Antibody Fv design against an acetyltransferase family protein

The target was an acetyltransferase family protein from Eubacteriales: MEYFKNGSLNDLEELQKISQTAYVEAFSDLLNKDDVKEYIMSKYSLDNLKKEFEDMTNHFLLFYVGDKAVGYIKYILKLNSLEIDRLYMLKSYKAMGVGTKFMNKVEYFAKLNEKNALTLGVLEINKPAISFYEKRGFIQYSREAVFIGKTLYPLQLMKKELT

The starting heavy and light chains, each numbered sequentially, were: VH: EVQLVQSGAEVKKPGSSVKVSCKASGYTATFYVYSWVRQAPGQGLEWMGEIVVVYDETYYAQKFQGRVTITADESTSTAYMELSSLRSEDTAVYYCARLDFLPGKRKHYWGQGTLVTVSS VL: NFMLTQPHSVSESPGKTVTISCTRSSGSIGSNFVQWYQQRPGSAPTTVIYRNSKRPSGVPDRFSGSIDSSSNSASLTISGLKTEDEADYYCQSFDDSLFSWVFGGGTKLTVL

All structures, and every gain, loss or tie in binding, were computed rather than measured.

With heavy p.Phe101Lys/light p.Phe94Val, the first step, the binder likely ranked far below the starting design. Heavy Phe101 had rested against target Lys111, and light Phe94 against target Phe109 and Leu112. The variant could not be placed reliably, so repulsion between the lysines and lost hydrophobic cover were only possible causes.

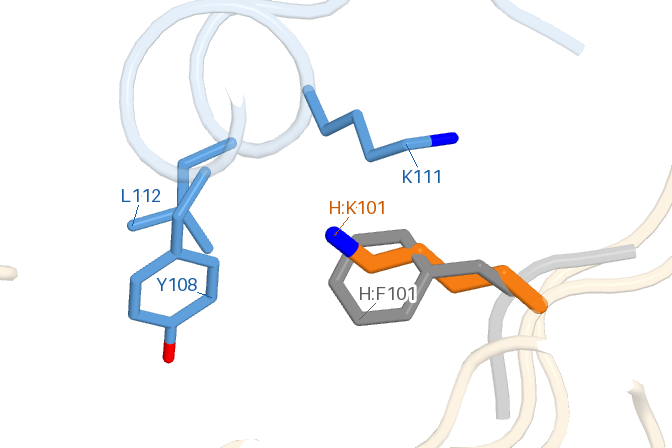
Heavy p.Phe101Lys is overlaid on the earlier pose near target Tyr108, Lys111 and Leu112, with the old side chain gray, the new one orange and target residues blue. Throughout, dashed lines are the polar contacts of just the one model drawn; the text counts only contacts that most of the models share.

The binder was next altered by heavy p.Phe31Glu/p.Val33Trp, and its predicted grip loosened greatly. Heavy Glu31 formed a salt bridge with target Lys111, but gave up the phenylalanine's contact with target Tyr108 and sat near the like-charged Glu107. Heavy Trp33 kept valine's contact with Tyr108 and also reached Lys111. Charge repulsion or the added bulk may have outweighed the new contacts.

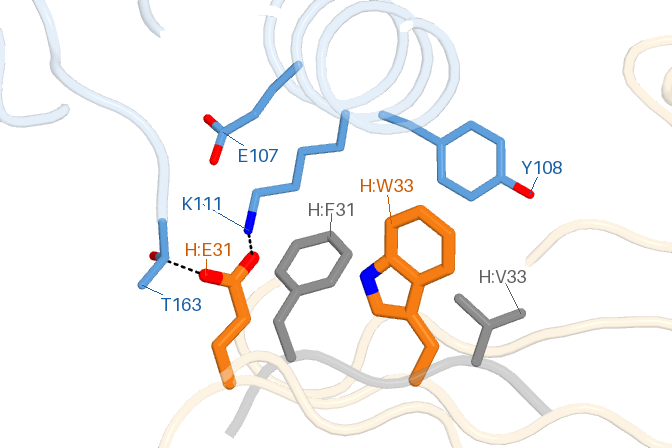
Heavy p.Phe31Glu/p.Val33Trp is shown with target Glu107, Tyr108 and Lys111.

Light p.Ser53Asn/p.Asp96Glu, compared with the starting design, was predicted to roughly preserve affinity. Light position 53 had no lasting target contact either way. Light Glu96, like the aspartate, lay against target Phe109 and hydrogen-bonded to target Asn6 through its own backbone, which a longer side chain need not disturb. The starting design was retained.

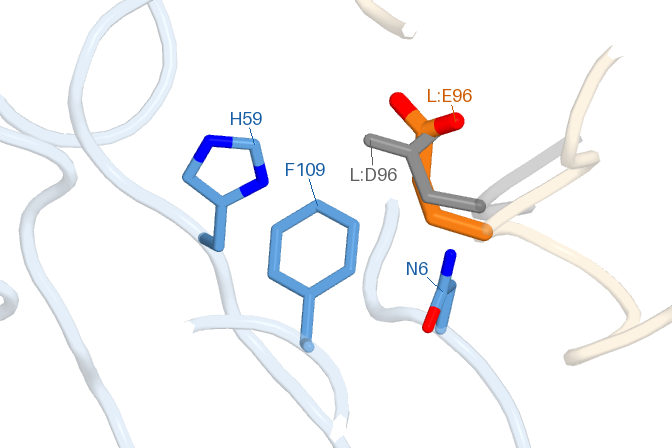
Light p.Asp96Glu is shown with target Asn6, His59 and Phe109.

The sequence containing light p.Asp96Ser/p.Phe99Val was predicted to bind far more loosely. Light Phe99 had spanned target Lys105, Tyr108 and Phe109, while light Asp96 had met target Asn6 and Phe109. No dependable arrangement emerged, but valine was plausibly too short to cover what the ring had.

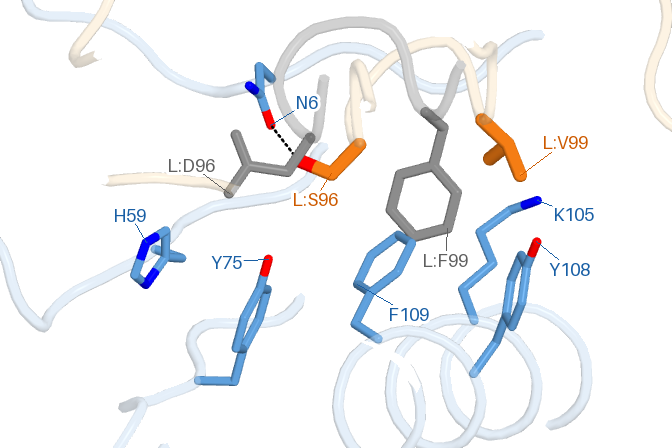
Light p.Asp96Ser/p.Phe99Val is shown with target Asn6, Lys105, Tyr108 and Phe109.

In the heavy p.Tyr55Leu/light p.Phe99Asp variant, the modelled hold on the target was much weaker. Heavy Tyr55 had touched target Asn104 and hydrogen-bonded to target Glu107, a bond that leucine's side chain cannot make. Light Asp99 put a charge where a ring had met the target's aromatic residues. Either could have hurt, though the complex was too uncertain to tell.

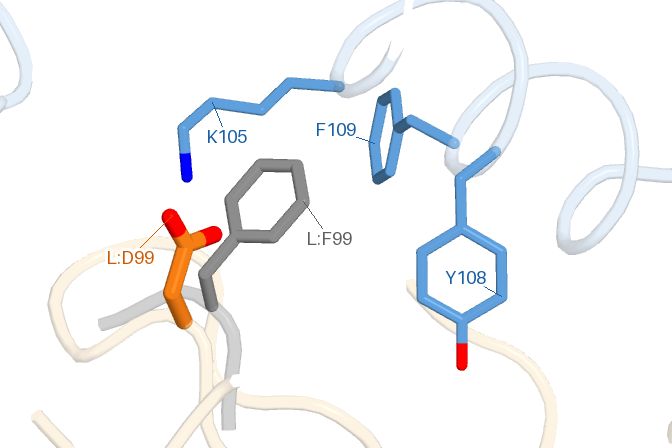
Light p.Phe99Asp is overlaid on the earlier pose near target Lys105, Tyr108 and Phe109.

With heavy p.Tyr59Gln/light p.Phe99Asp, computed binding came out far weaker than for the starting design. Both original rings had leaned on target Lys105 and Tyr108, and again the variant had no trustworthy placement. Every loss of light Phe99 had gone badly, suggesting a need for its ring, although it was never replaced alone.

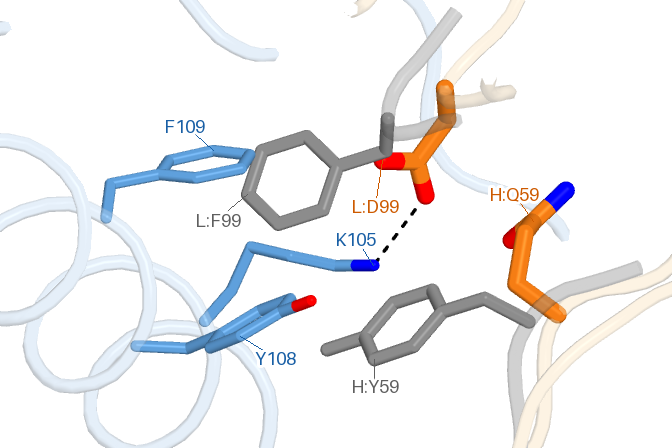
Heavy p.Tyr59Gln/light p.Phe99Asp is shown with target Lys105, Tyr108 and Phe109.

With heavy p.Phe31Tyr/light p.Asp96Glu, the binder likely ranked above the starting design, and it became the best design so far. Heavy Tyr31 kept a ring against target Tyr108 and Lys111 and extended to Glu107. Heavy Tyr55 gained contacts with target Glu107 and Arg136, while light Glu96 stayed on target Phe109 but lost its backbone bond to Asn6. Since the light replacement had appeared in a neutral step, the tyrosine was the likelier contributor.

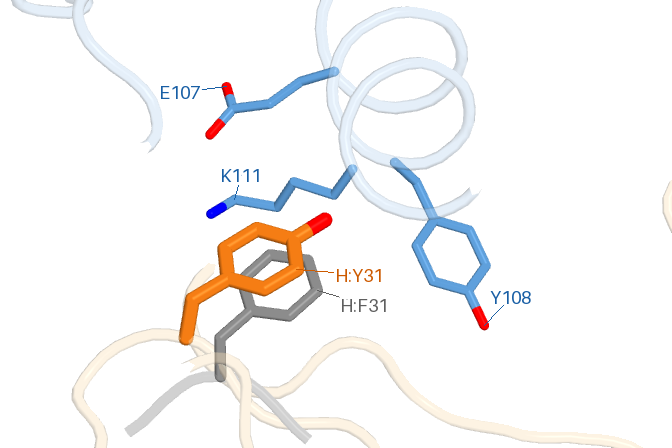
Heavy p.Phe31Tyr is shown with target Glu107, Tyr108 and Lys111.

That design was altered by heavy p.Thr58Ala/light p.Trp101His. Its predicted grip tightened, and both replacements were carried forward. Heavy position 58 made no stable target contact before or after. Light Trp101 had pressed against target Leu112, whereas the smaller histidine only grazed target Tyr108. Heavy Tyr31 and Tyr55 also lost touch with target Glu107 and Arg136, respectively. The contacts did not explain the gain.

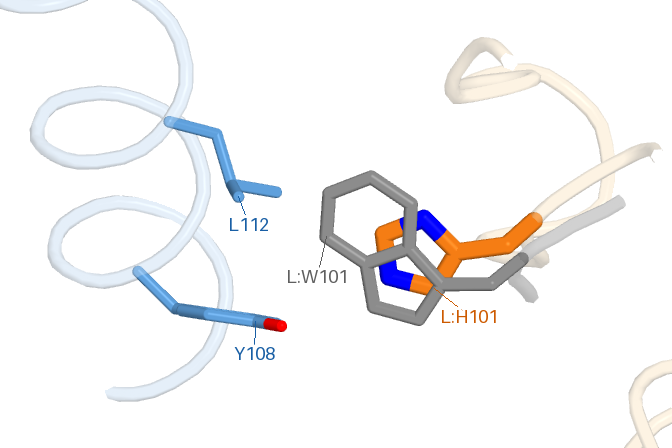
Light p.Trp101His is shown with target Tyr108 and Leu112.

Heavy p.Glu57Trp/light p.Ser97His, compared with the best design so far, was predicted to reduce affinity sharply. Heavy Glu57 had made a salt bridge with target Lys101 and a hydrogen bond to Asn104, and light Ser97 had sat against target Asn6. The new contacts could not be established, but larger rings may have fitted poorly at these polar sites.

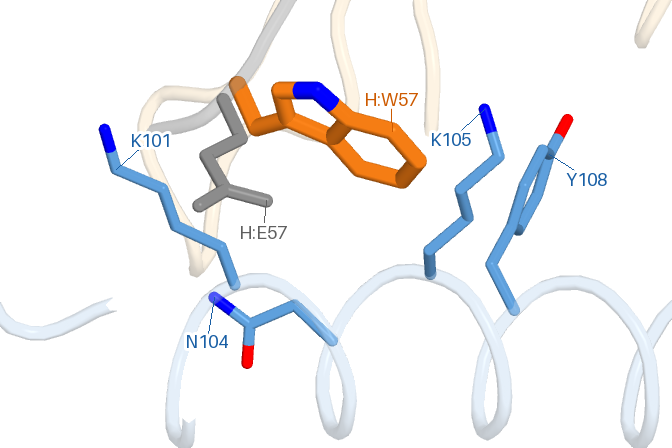
Heavy p.Glu57Trp is shown with target Lys101, Asn104, Lys105 and Tyr108.

The sequence containing heavy p.Tyr31Ile/p.Phe101Ile was expected to bind much more loosely. Both rings had lain against target Lys111, and heavy Phe101 also against target Tyr108. No reliable complex was obtained. Branched isoleucine, although hydrophobic, probably could not stand in for a flat aromatic face at one or both positions.

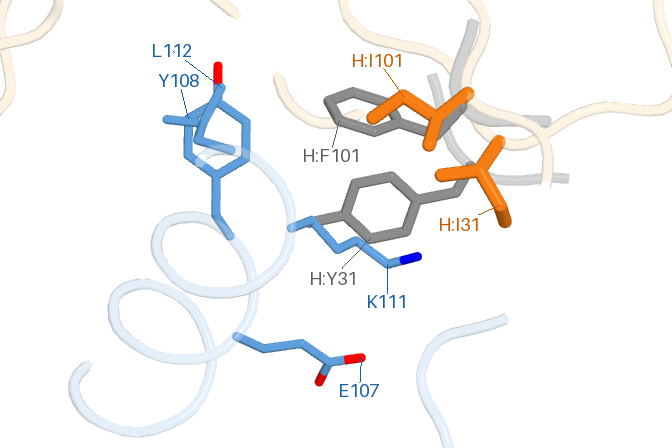
Heavy p.Tyr31Ile/p.Phe101Ile is overlaid on the earlier pose near target Glu107, Tyr108, Lys111 and Leu112.

In the heavy p.Glu57Ile/light p.Ser97Gly variant, the predicted hold was weaker. Heavy Ile57 lost the salt bridge to target Lys101 and merely brushed Asn104, while light Gly97 made a backbone hydrogen bond to target Asn6. The binder shifted, gaining other light-chain contacts but parting heavy Tyr55 from target Asn104 and heavy Tyr59 from target Tyr108. The gains apparently did not cover the losses.

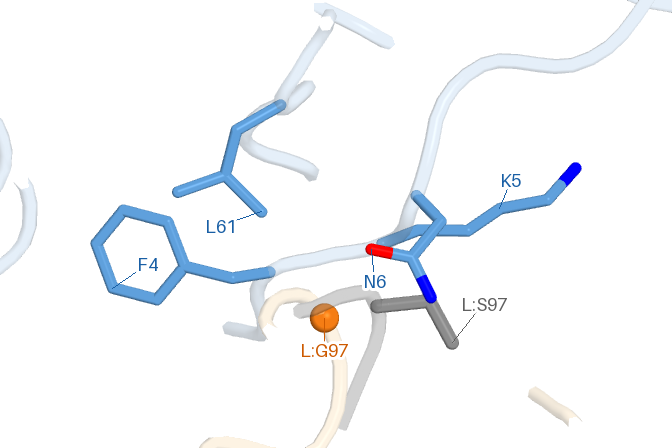
Light p.Ser97Gly is shown near target Phe4, Lys5, Asn6 and Leu61, with the old binder overlaid on the new pose.

With heavy p.Tyr59Pro/light p.Arg51Asn, modelled binding came out far weaker than for the best design so far. Heavy Pro59 lost the tyrosine's contacts with target Lys105 and Tyr108, and the bridge from heavy Glu57 to target Lys101 also vanished. Light Asn51 traded a salt bridge to target Glu114 for a hydrogen bond; light Lys54 gained a bridge to that glutamate as heavy Arg106 lost one. The missing ring or proline's backbone constraint may have mattered, but neither was tested alone.

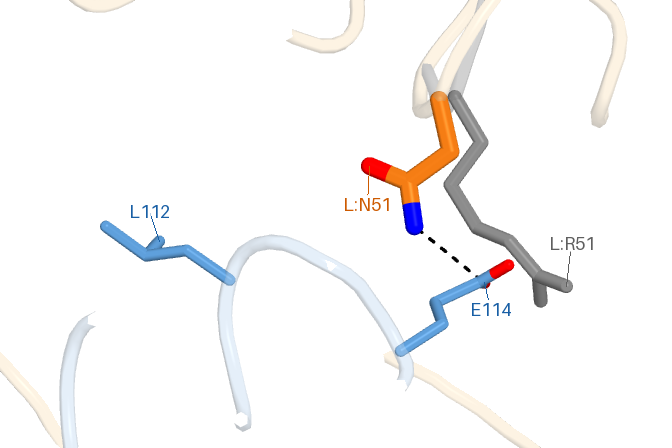
Light p.Arg51Asn is shown with target Leu112 and Glu114.

With heavy p.Tyr31Asp/p.Phe101Gln, the binder likely ranked far below the best design so far. Heavy Asp31 added a salt bridge to target Lys111, while heavy Gln101 still reached that lysine but no longer met target Tyr108. As with heavy Glu31 earlier, pairing with the lysine's charge seemed unable to make up for lost aromatic packing.

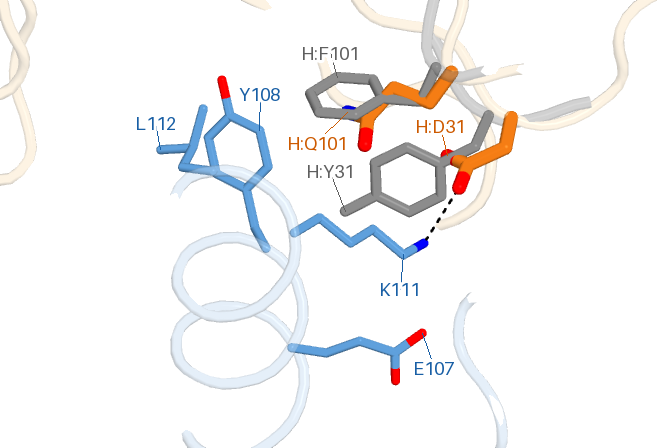
Heavy p.Tyr31Asp/p.Phe101Gln is shown with target Glu107, Tyr108, Lys111 and Leu112.

The binder was altered by heavy p.Arg106Gln/light p.Arg51Tyr. Its predicted grip tightened, and both replacements were kept. Each arginine had formed a salt bridge with target Glu114. Heavy Gln106 made no persistent contact, but light Tyr51 lay against Glu114 and hydrogen-bonded to the backbone of target Lys111. Elsewhere, heavy Tyr31 regained target Glu107, heavy Tyr55 bonded to target Lys160, and heavy Pro103 met target Thr163. These contacts, or less positive charge near Lys111, could have accounted for the gain.

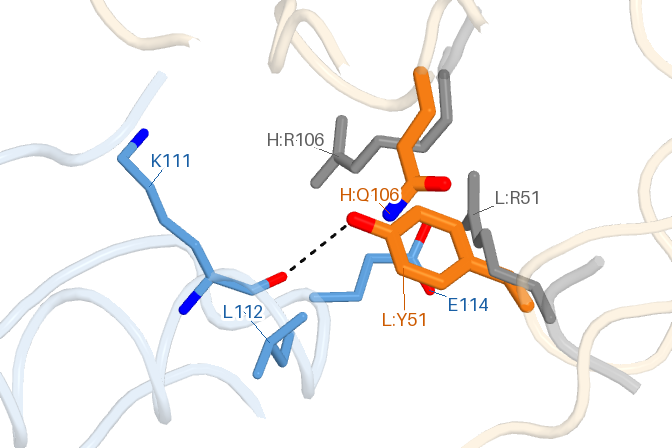
Heavy p.Arg106Gln/light p.Arg51Tyr is shown with target Lys111, Leu112 and Glu114.

This design was the best overall, with a confidently modelled interface and predicted binding far better than at the start. It carried heavy p.Phe31Tyr/p.Thr58Ala/p.Arg106Gln and light p.Arg51Tyr/p.Asp96Glu/p.Trp101His.

Its sequence was: VH: EVQLVQSGAEVKKPGSSVKVSCKASGYTATYYVYSWVRQAPGQGLEWMGEIVVVYDEAYYAQKFQGRVTITADESTSTAYMELSSLRSEDTAVYYCARLDFLPGKQKHYWGQGTLVTVSS VL: NFMLTQPHSVSESPGKTVTISCTRSSGSIGSNFVQWYQQRPGSAPTTVIYYNSKRPSGVPDRFSGSIDSSSNSASLTISGLKTEDEADYYCQSFDESLFSHVFGGGTKLTVL

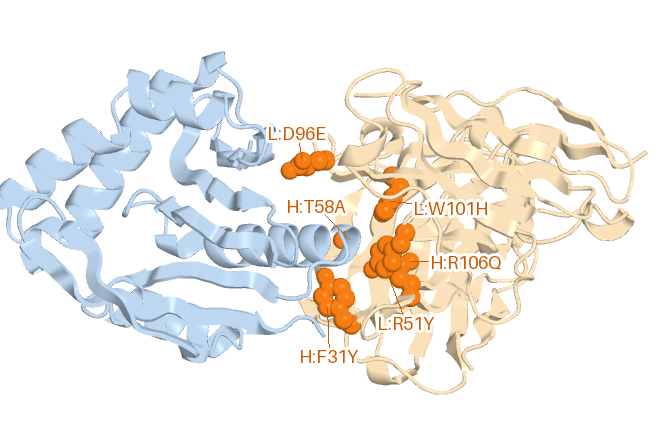
The whole final complex is shown with the target pale blue, the binder pale orange and the side chains that differ from the start as orange spheres.

The predictions favored aromatic cover over the target helix bearing Lys105, Tyr108, Phe109, Lys111 and Leu112. Heavy Tyr31, Tyr59 and Phe101 and light Phe94 and Phe99 supplied it. Target Tyr108 was central, also meeting the small hydrophobic heavy Val33 and Val52 and hydrogen-bonding with heavy Glu50 and, in the final model, light His101.

Around that core, they favored polar partners: an acid at heavy 57 for target Lys101 and Asn104, tyrosine at heavy 55 for target Glu107 and Lys160, and tyrosine at light 51 for the target Lys111 backbone. Light Lys54 paired with target Glu114, and light Glu96 bonded to target His59 and Tyr75. They disfavored variants that exchanged the core rings for aliphatic, polar or charged side chains, put an acid at heavy 31 or removed the one at heavy 57. Because replacements always came in pairs, each preference at a single position remained an inference.